# Computed mutational analysis of a nanobody against a U2A'/phosphoprotein 32 family A C-terminal domain-containing protein

The target was a U2A'/phosphoprotein 32 family A C-terminal domain-containing protein, and the binder was a nanobody. Residues are numbered sequentially along each chain as shown.

Target sequence: MLESLEGIEENPKLRVLDISNNKVSSLKGLGGLKELEEVWASYNLIADFGDVEKELKDKENLNTVYFEGNPLQLRGPALYRNKVRLALPQVKQIDATFVRV

Starting nanobody sequence: QVQLQESGGGLVQAGGSLRLSCAAAGRTSSIGNMGWFRQAPGKEREFVGTMRLSDDYTYYADSVKGRFIISRDNAKNTVYLQMNSLKPEDTAVYYCAAYEPGRGGRPGRFYWGQGTQVTVSS

Folding the sequences together gives this model.
């Protein structure tokens, strides 16, 4: 089970990152992935919206994220989508549902 | 459809222990997490803890870390909440929750039990 994203920047042109169903708790290591469009991180151990904002806010092409099944969602389902929207205002889809305008 | 039934609530003195159970029935194979929330009178429902069913990894609210332990019995489709070192502020209705992830464009959904009362007296 993957616990760290170390080494992921060896592919700086990566547009889709799929790390679903792992034990990742930190998104550290994504700084060089400037072309990211989609992050599929369902069923991991991500709990910190500050980490999400810090590591992904500058990904100008990012339009789709999956964080369902993480503590981000499971500990606070009512506010989860709003908190993702605040952290990542550029995204158009969170999990299986588009962001409403 | 998933049905959840909590049991094991009751009255206990501060410092005591209590074990809650949540039995799941129905189409349970698609459930990815099971866990617990609680709601005290006049307060919003708050997260207690959850277990990821694929590997039994648990995650807890800070207020219960070290005192509450989630476990399960796969043969019975049952998740437990062992509550130790109980405090009056743990008094609440405790709800079992199950999360089914989204598939095929369908959003994920939570299933909730009816709740079981836990009262901790000083």

All structures and outcomes below were computed, not measured: the effect of each mutation was read from how favourably a structure prediction model rated the resulting interface.

## Tyrosine 59 to glutamate

The first variant carried tyrosine 59 to glutamate, in CDR2 of the nanobody, and was scored against the baseline, here the starting design. Its predicted binding was judged worse. In the baseline, Tyr59 packed against Ala47, Pro71 and Arg75 of the target and hydrogen-bonded to Arg75. Glu59 formed a salt bridge with Arg75 but kept packing only against Pro71. The backbone of binder Tyr60 gained a hydrogen bond to Arg75, and binder Tyr99 gained packing on Glu68. The new charge pairing probably did not repay the loss of the broad aromatic ring. The baseline was retained.

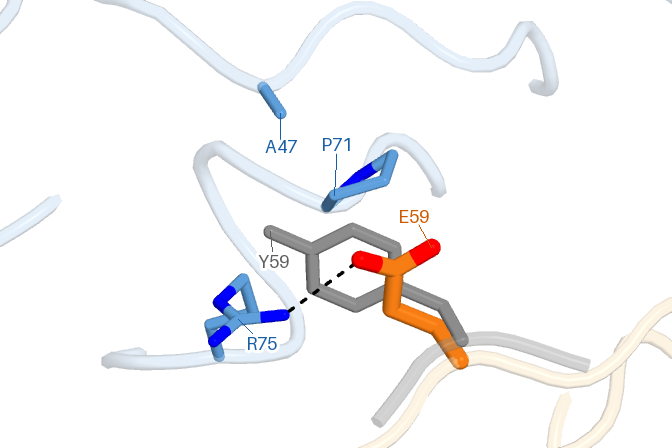
Close-up of tyrosine 59 to glutamate, with the old side chain in gray, the new one in orange and target residues Ala47, Pro71 and Arg75 in blue. These views use one predicted model apiece and draw its polar contacts as dashes; a bond that most other predictions lack is treated as absent in the text.

## Asparagine 33 to glutamine

The next variant carried asparagine 33 to glutamine, in CDR1. Its predicted affinity went down. Asn33 had packed on Leu74 of the target. The longer Gln33 turned to other partners, packing on Tyr43 and hydrogen-bonding to the backbone of Gly69. Binder Tyr99 also lost its packing on Leu74, while gaining contact with Glu68. Weaker coverage of the nonpolar Leu74 is a likely reason for the decline, despite the added hydrogen bond. The starting design remained the baseline.

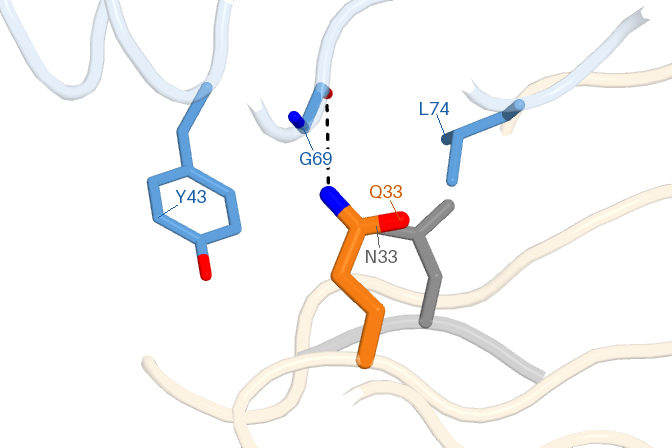
Close-up of asparagine 33 to glutamine, with target residues Tyr43, Gly69 and Leu74.

## Threonine 50 to serine with aspartate 55 to glutamate

This variant combined two CDR2 mutations, threonine 50 to serine and aspartate 55 to glutamate. Its predicted engagement of the target waned. Thr50 had packed on Leu74, whereas Ser50 made only marginal contact there. Asp55 had lain at the edge of Met1 and Lys23, and the longer Glu55 packed on Met1. Elsewhere, binder Phe110 gained packing on Gln73. Serine lacks threonine's methyl group, which may explain the weakened contact with Leu74, but the two mutations were not separated and neither can be assigned the loss. The baseline did not change.

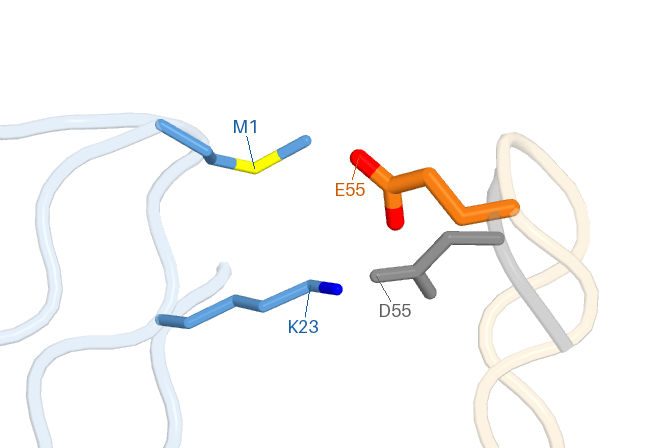
Close-up of aspartate 55 to glutamate, with target residues Met1 and Lys23.

## Tyrosine 59 to glycine

Position 59 was revisited with tyrosine 59 to glycine. Introduced into this binder, the mutation was predicted to be a large setback for binding. The model gave no reliable placement for the variant on the target, so new contacts cannot be described. What was removed is clear: the side chain that had packed on Ala47, Pro71 and Arg75 and hydrogen-bonded to Arg75. Glycine offers no side chain to replace any of this, which probably contributed to the collapse. The starting design was kept.

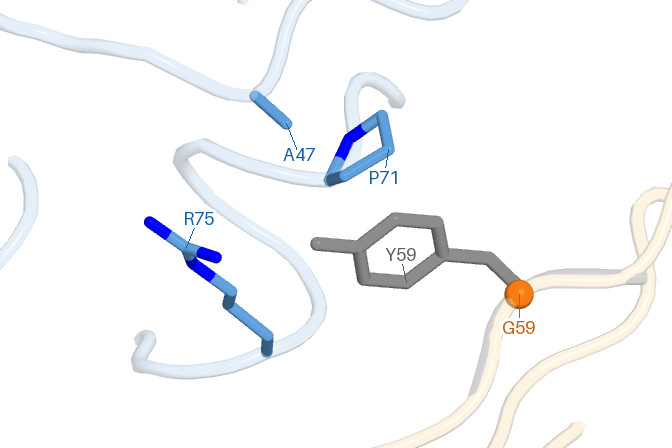
Close-up of tyrosine 59 to glycine, the variant laid onto the earlier design's pose, with target residues Ala47, Pro71 and Arg75.

## Arginine 52 to phenylalanine

This variant carried arginine 52 to phenylalanine, in CDR2. The computed verdict was detrimental. The Arg52 side chain had hydrogen-bonded to the backbone of target residues Asn22 and Tyr43 and had packed on Tyr43. Phe52 packed on Leu45 and Leu74 instead. Binder Asp55 gained a salt bridge with Lys23 and Tyr99 gained packing on Glu68, but Thr50 lost its contact with Leu74. Phenylalanine's nonpolar side chain cannot form the hydrogen bonds that arginine made, and the new packing apparently did not compensate. The baseline stood.

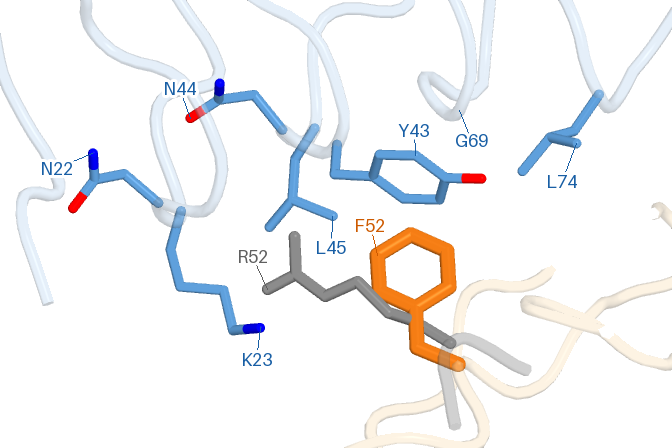
Close-up of arginine 52 to phenylalanine, with target residues Asn22, Lys23, Tyr43, Asn44, Leu45, Gly69 and Leu74.

## Glycine 108 to histidine

Here glycine 108 to histidine, in CDR3, was compared with the baseline. The computed outcome was negative for binding. Gly108 had made no steady contact with the target. His108 came only loosely near Glu68 and Gln73, while binder Tyr99 gained packing on Tyr43. No baseline contact was recorded as lost, so the contacts do not explain the decline. The starting design was carried forward.

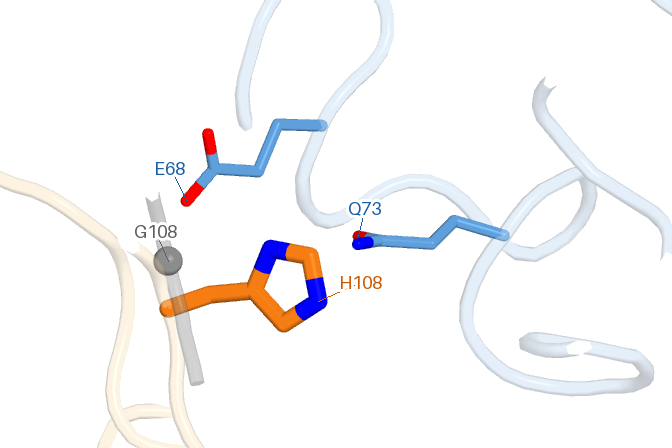
Close-up of glycine 108 to histidine, with target residues Glu68 and Gln73.

## Aspartate 55 to arginine

The CDR2 mutation aspartate 55 to arginine was scored alone against the baseline. Its predicted binding was judged far worse. Asp55 had been only marginally in contact with Met1 and Lys23, and the variant had no dependable predicted placement from which to read new contacts. The mutation replaced a negative charge with a positive one close to the positively charged Lys23, so repulsion is a plausible contributor. The baseline was again unchanged.

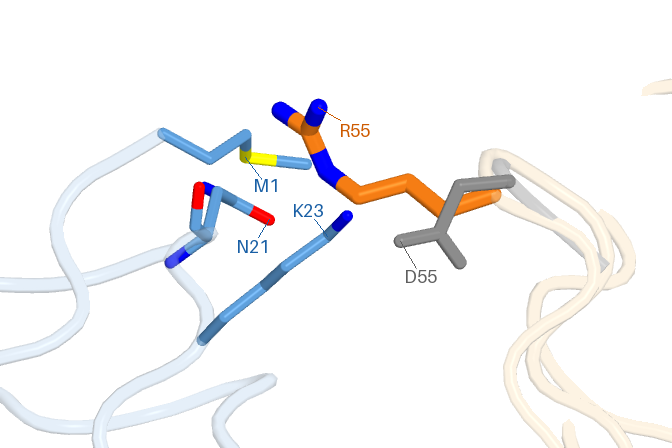
Close-up of aspartate 55 to arginine, the variant laid onto the earlier design's pose, with target residues Met1, Asn21 and Lys23.

## Glycine 32 to methionine with glycine 108 to asparagine

This variant paired glycine 32 to methionine, in CDR1, with glycine 108 to asparagine, in CDR3. Its predicted affinity went down. Gly32 had only grazed Tyr43, whereas Met32 packed on it. Asn108 sat loosely near Glu68 and Gln73, where Gly108 had made no steady contact. Meanwhile, binder Thr50 lost its packing on Leu74 and Arg52 lost its packing on Tyr43. The bulk of Met32 may have displaced Arg52 from Tyr43, but the pair was not tested separately, so the decline cannot be assigned to either mutation. The starting design remained in place.

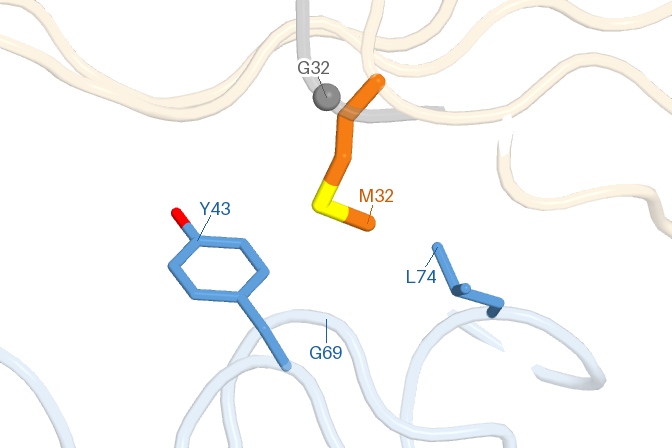
Close-up of glycine 32 to methionine, with target residues Tyr43, Gly69 and Leu74.

## Arginine 106 to phenylalanine

This variant carried arginine 106 to phenylalanine, in CDR3. Its predicted engagement of the target persisted essentially unchanged. Arg106 had made only slight contact with Ala96, and so did Phe106, despite the change from a charged side chain to an aromatic one. Binder Pro107 gained packing on Thr97. A side chain so little involved with the target would be expected to tolerate replacement. The mutation was not carried forward.

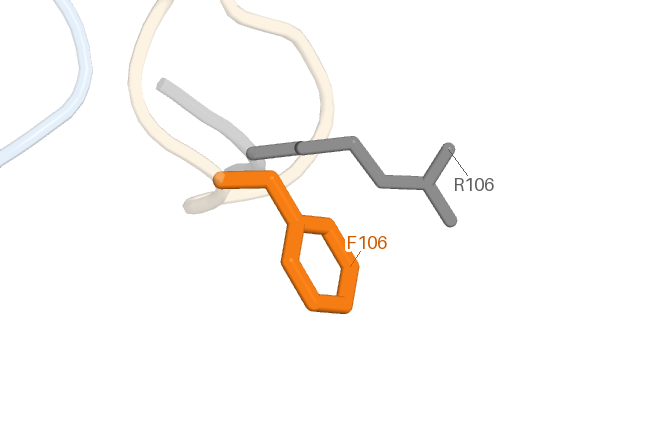
Close-up of arginine 106 to phenylalanine, with no target residue close enough to be drawn.

## Asparagine 33 to threonine

Position 33 in CDR1 was tested again, now with asparagine 33 to threonine. Introduced into this binder, the mutation was predicted to be neutral for binding. Thr33 packed on Leu74 as Asn33 had done. Tyr99 gained packing on Glu68, and Pro107 on Thr97. Preservation of the Leu74 contact by another small side chain is consistent with the unchanged outcome, whereas the longer glutamine had given up that contact. The starting design stayed as the baseline.

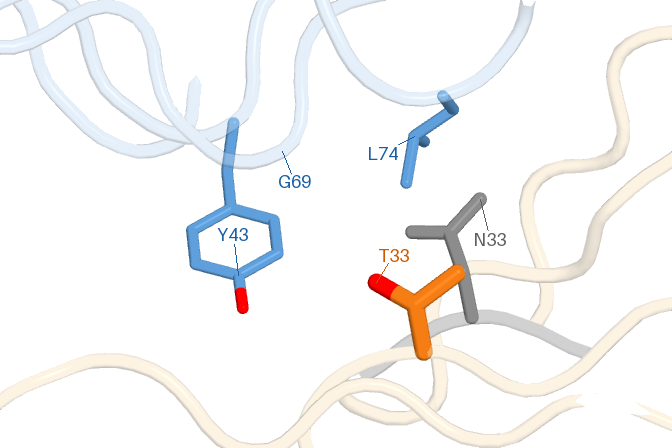
Close-up of asparagine 33 to threonine, with target residues Tyr43, Gly69 and Leu74.

## Tyrosine 99 to asparagine

This variant carried tyrosine 99 to asparagine, in CDR3. The computed verdict was detrimental. Tyr99 had hydrogen-bonded to Glu68 and Gln73 and packed on Gln73 and Leu74. Asn99 kept packing on Leu74 and formed a hydrogen bond to Tyr43, while binder Phe110 gained contact with Gln73. Asparagine is small and polar, and so probably a poorer partner for the nonpolar Leu74. The baseline was not altered.

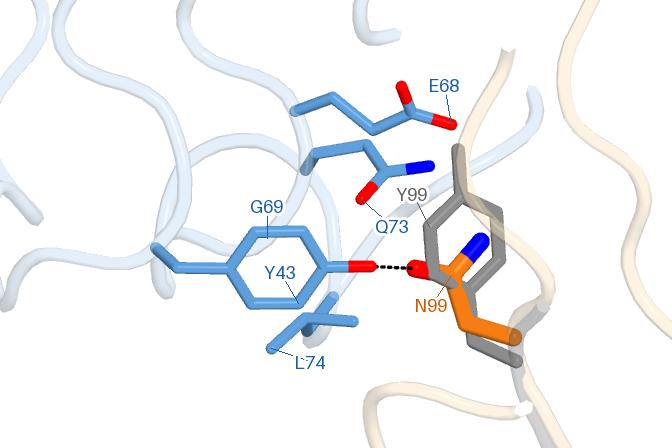
Close-up of tyrosine 99 to asparagine, with target residues Tyr43, Glu68, Gly69, Gln73 and Leu74.

## Tyrosine 57 to isoleucine

Tyrosine 57 to isoleucine, in CDR2, was compared with the baseline. The computed outcome was positive for binding. Tyr57 had packed on Leu45. Ile57 kept that contact and added packing on Lys23, while Tyr99 gained packing on Glu68. The nonpolar isoleucine plausibly suited Leu45 while also resting against Lys23. This variant replaced the starting design as the baseline, and isoleucine 57 was carried into the variants that followed.

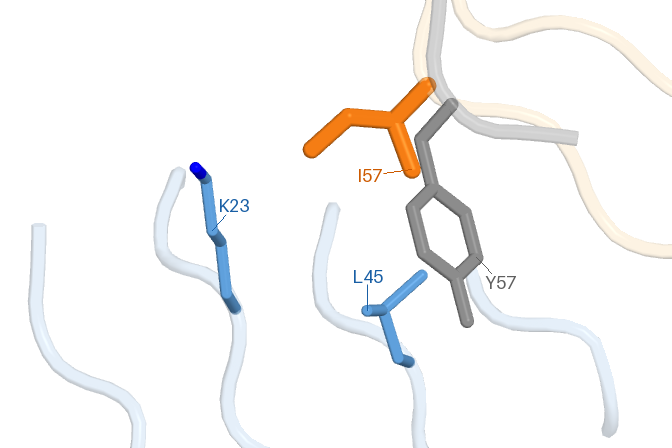
Close-up of tyrosine 57 to isoleucine, with target residues Lys23 and Leu45.

## Glycine 104 to proline

With isoleucine 57 in place, glycine 104 to proline, in CDR3, was scored against the new baseline. Its predicted binding was judged equivalent. Gly104 had made no steady contact with the target, and Pro104 only skirted Ala96. So slight a contact fits the absence of a clear effect. The mutation was not retained, and the isoleucine 57 design remained the baseline.

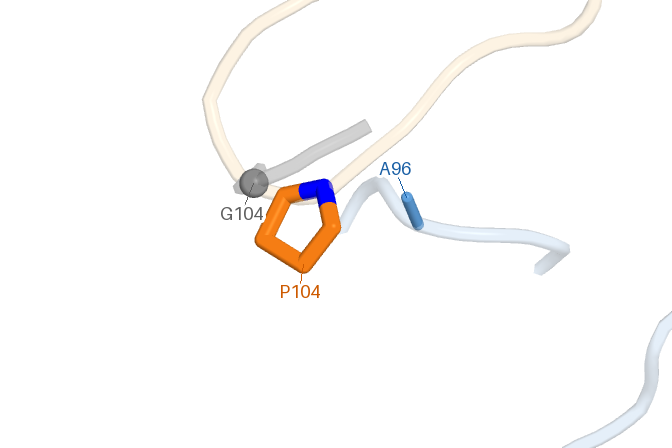
Close-up of glycine 104 to proline, with target residue Ala96.

## Tyrosine 99 to leucine

Position 99 was then changed by tyrosine 99 to leucine. The variant's predicted affinity went up. Tyr99 had hydrogen-bonded to Glu68 and Gln73 and packed on both, as well as on Leu74. Leu99 retained only the packing on Leu74. Binder Phe110 gained contact with Gln73, and Tyr59 gained packing on Arg75 but lost its hydrogen bond to it. Pairing one nonpolar side chain with another probably favoured Leu99 over both the tyrosine and the polar asparagine tried earlier. The baseline now carried isoleucine 57 and leucine 99.

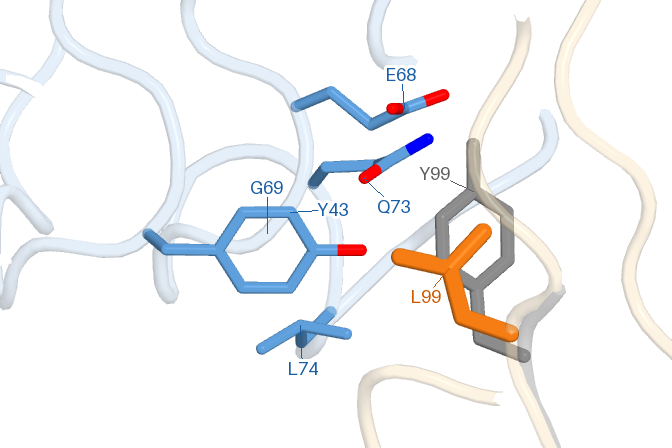
Close-up of tyrosine 99 to leucine, with target residues Tyr43, Glu68, Gly69, Gln73 and Leu74.

## Proline 107 to glutamate

This variant carried proline 107 to glutamate, in CDR3. Its predicted engagement of the target waned sharply. Pro107 had made only marginal contact with Thr97, and the model produced no trustworthy placement for the glutamate variant. The loss of so slight a contact does not account for so large a decline, and the cause remains open. The baseline kept proline 107.

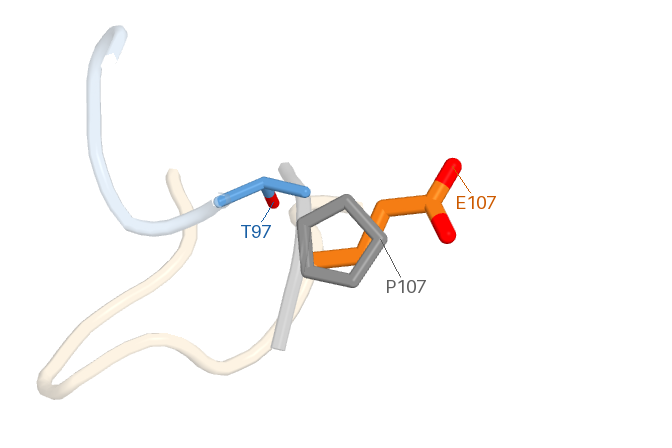
Close-up of proline 107 to glutamate, the variant laid onto the earlier design's pose, with target residue Thr97.

## Glycine 104 to proline with glycine 105 to serine

This variant combined two neighbouring CDR3 mutations, glycine 104 to proline and glycine 105 to serine. Introduced together into this binder, they were predicted to be an improvement for binding. Pro104 lay loosely near Ala96 and Thr97, while Ser105 lacked the slight contacts Gly105 had made with the same residues. The backbones of binder Arg103 and Arg106 gained hydrogen bonds to Thr97, and Leu99 gained packing on Gln73. In exchange, Ile57 lost Leu45, Tyr59 lost Ala47 and Pro101 lost Tyr43. The new backbone hydrogen bonds may underlie the gain. Proline 104 alone had been neutral before leucine 99 was present, and serine 105 was never tested alone, so the credit stays with the pair. Both mutations joined the baseline.

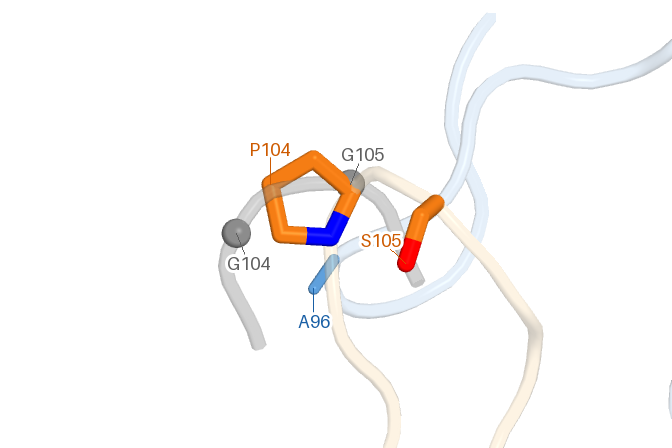
Close-up of glycine 104 to proline with glycine 105 to serine, the old binder laid onto the new pose, with target residue Ala96.

## Glycine 102 to tyrosine with proline 107 to tryptophan

Two further CDR3 mutations, glycine 102 to tyrosine and proline 107 to tryptophan, were then combined. The computed verdict was strongly detrimental. Tyr102 kept the backbone hydrogen bond to Glu68 and packed on Tyr66 and Ala96. Pro107 had by then packed on Arg81 and Thr97, but Trp107 only brushed Ala96 and Thr97. Pro101 regained Tyr43, whereas Ile57 lost Met1 and the backbone of Arg103 lost its hydrogen bond to Thr97. The two bulky aromatic side chains may have disturbed the loop's fit, though their effects cannot be separated. The baseline was unaffected.

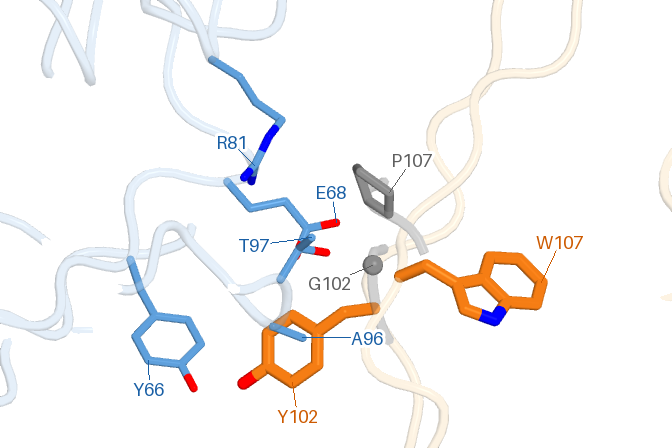
Close-up of glycine 102 to tyrosine with proline 107 to tryptophan, with target residues Tyr66, Glu68, Arg81, Ala96 and Thr97.

## Aspartate 55 to leucine with tyrosine 59 to glutamine

This variant paired two CDR2 mutations, aspartate 55 to leucine and tyrosine 59 to glutamine. Against the baseline, the computed outcome was strongly negative for binding. Leu55 packed on Met1, as Asp55 had. Tyr59 had packed on Pro71 and Arg75, but Gln59 reached only Pro71. The backbone of Tyr60 gained a hydrogen bond to Arg75 and Pro101 regained Tyr43, while Ile57 lost Met1, Leu99 lost Gln73 and the backbone of Arg103 lost Thr97. Loss of the aromatic ring at position 59 probably contributed, but the share due to leucine 55 is unknown. The baseline was preserved.

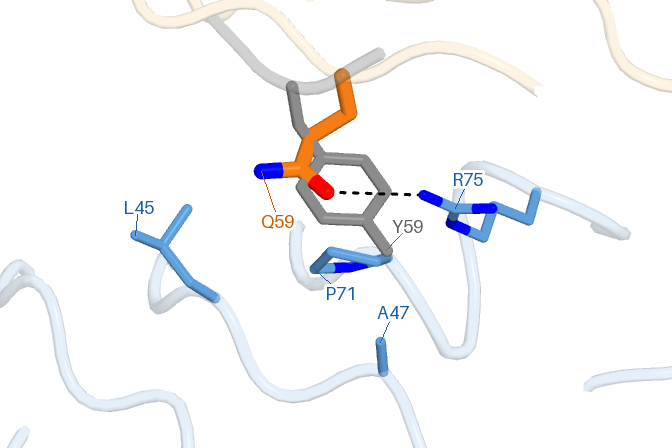
Close-up of tyrosine 59 to glutamine, with target residues Leu45, Ala47, Pro71 and Arg75.

## Arginine 106 to glutamine

Arginine 106 to glutamine, in CDR3, was scored against the same baseline. Its predicted binding was judged worse. The backbone of Arg106 had hydrogen-bonded to Thr97. In the variant that bond was absent, and Gln106 made only slight contact with Ala96. Loss of the backbone hydrogen bond is the likeliest reason. Phenylalanine had been neutral here earlier, when the baseline had no such bond to lose. Arginine 106 was kept.

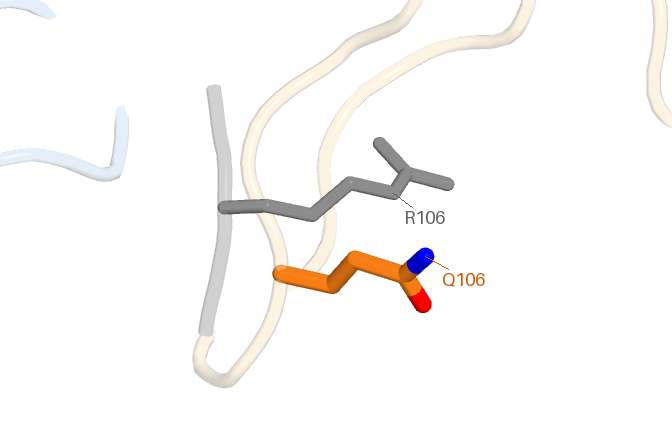
Close-up of arginine 106 to glutamine, the old binder laid onto the new pose, with no target residue close enough to be drawn.

## The overall best design

The best design overall was the variant that added proline 104 and serine 105 to isoleucine 57 and leucine 99. It was predicted to bind far better than the starting nanobody.

Final nanobody sequence: QVQLQESGGGLVQAGGSLRLSCAAAGRTSSIGNMGWFRQAPGKEREFVGTMRLSDDITYYADSVKGRFIISRDNAKNTVYLQMNSLKPEDTAVYYCAALEPGRPSRPGRFYWGQGTQVTVSS

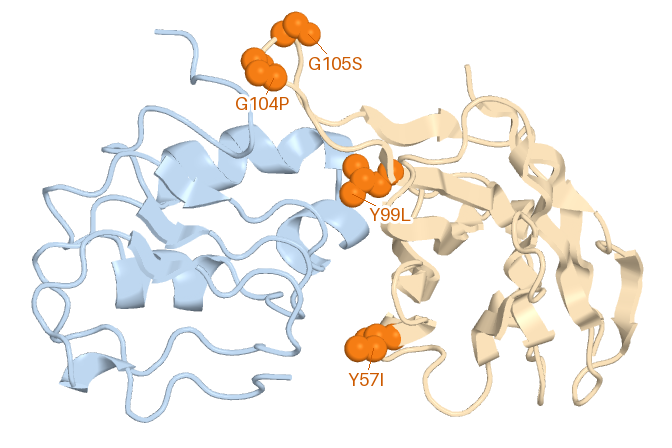
The whole final complex, with the target in pale blue, the binder in pale orange and the side chains that differ from the start shown as orange spheres.

## What this target wants from a binder

The predictions favoured a largely nonpolar centre around target Leu74, served in the final design by binder Asn33, Phe47, Thr50, Leu99 and Phe110. Position 99 suited leucine better than tyrosine, and asparagine was worse than tyrosine. Position 33 called for a small side chain that kept its contact with Leu74: asparagine and threonine were equivalent, whereas glutamine was worse.

In CDR2, tyrosine was the best residue tried at position 59, where it packed on Pro71 and Arg75. Glutamate and glycine each lowered the prediction, as did glutamine in combination with leucine 55. Arginine 52 was favoured for its side-chain hydrogen bonds to the backbone of Asn22 and Tyr43, which phenylalanine could not reproduce. Isoleucine 57 improved on tyrosine. Aspartate 55 was best left alone near Met1 and Lys23: arginine was strongly disfavoured there, while the glutamate and leucine results were clouded by accompanying mutations.

In CDR3, proline 104 and serine 105 were favoured as a pair, alongside backbone hydrogen bonds from Arg103 and Arg106 to Thr97. In that setting arginine 106 was preferred to glutamine. Proline 107 also merited retention, since glutamate was strongly disfavoured and tryptophan failed in combination with tyrosine 102. Glycine 108 was safest unchanged: histidine was unfavourable, as was asparagine alongside methionine 32.

Overall, the predictions advised against trading established packing for a new polar contact, placing positive charge at position 55, or adding bulk to the CDR3 loop without checking that its backbone contacts survive.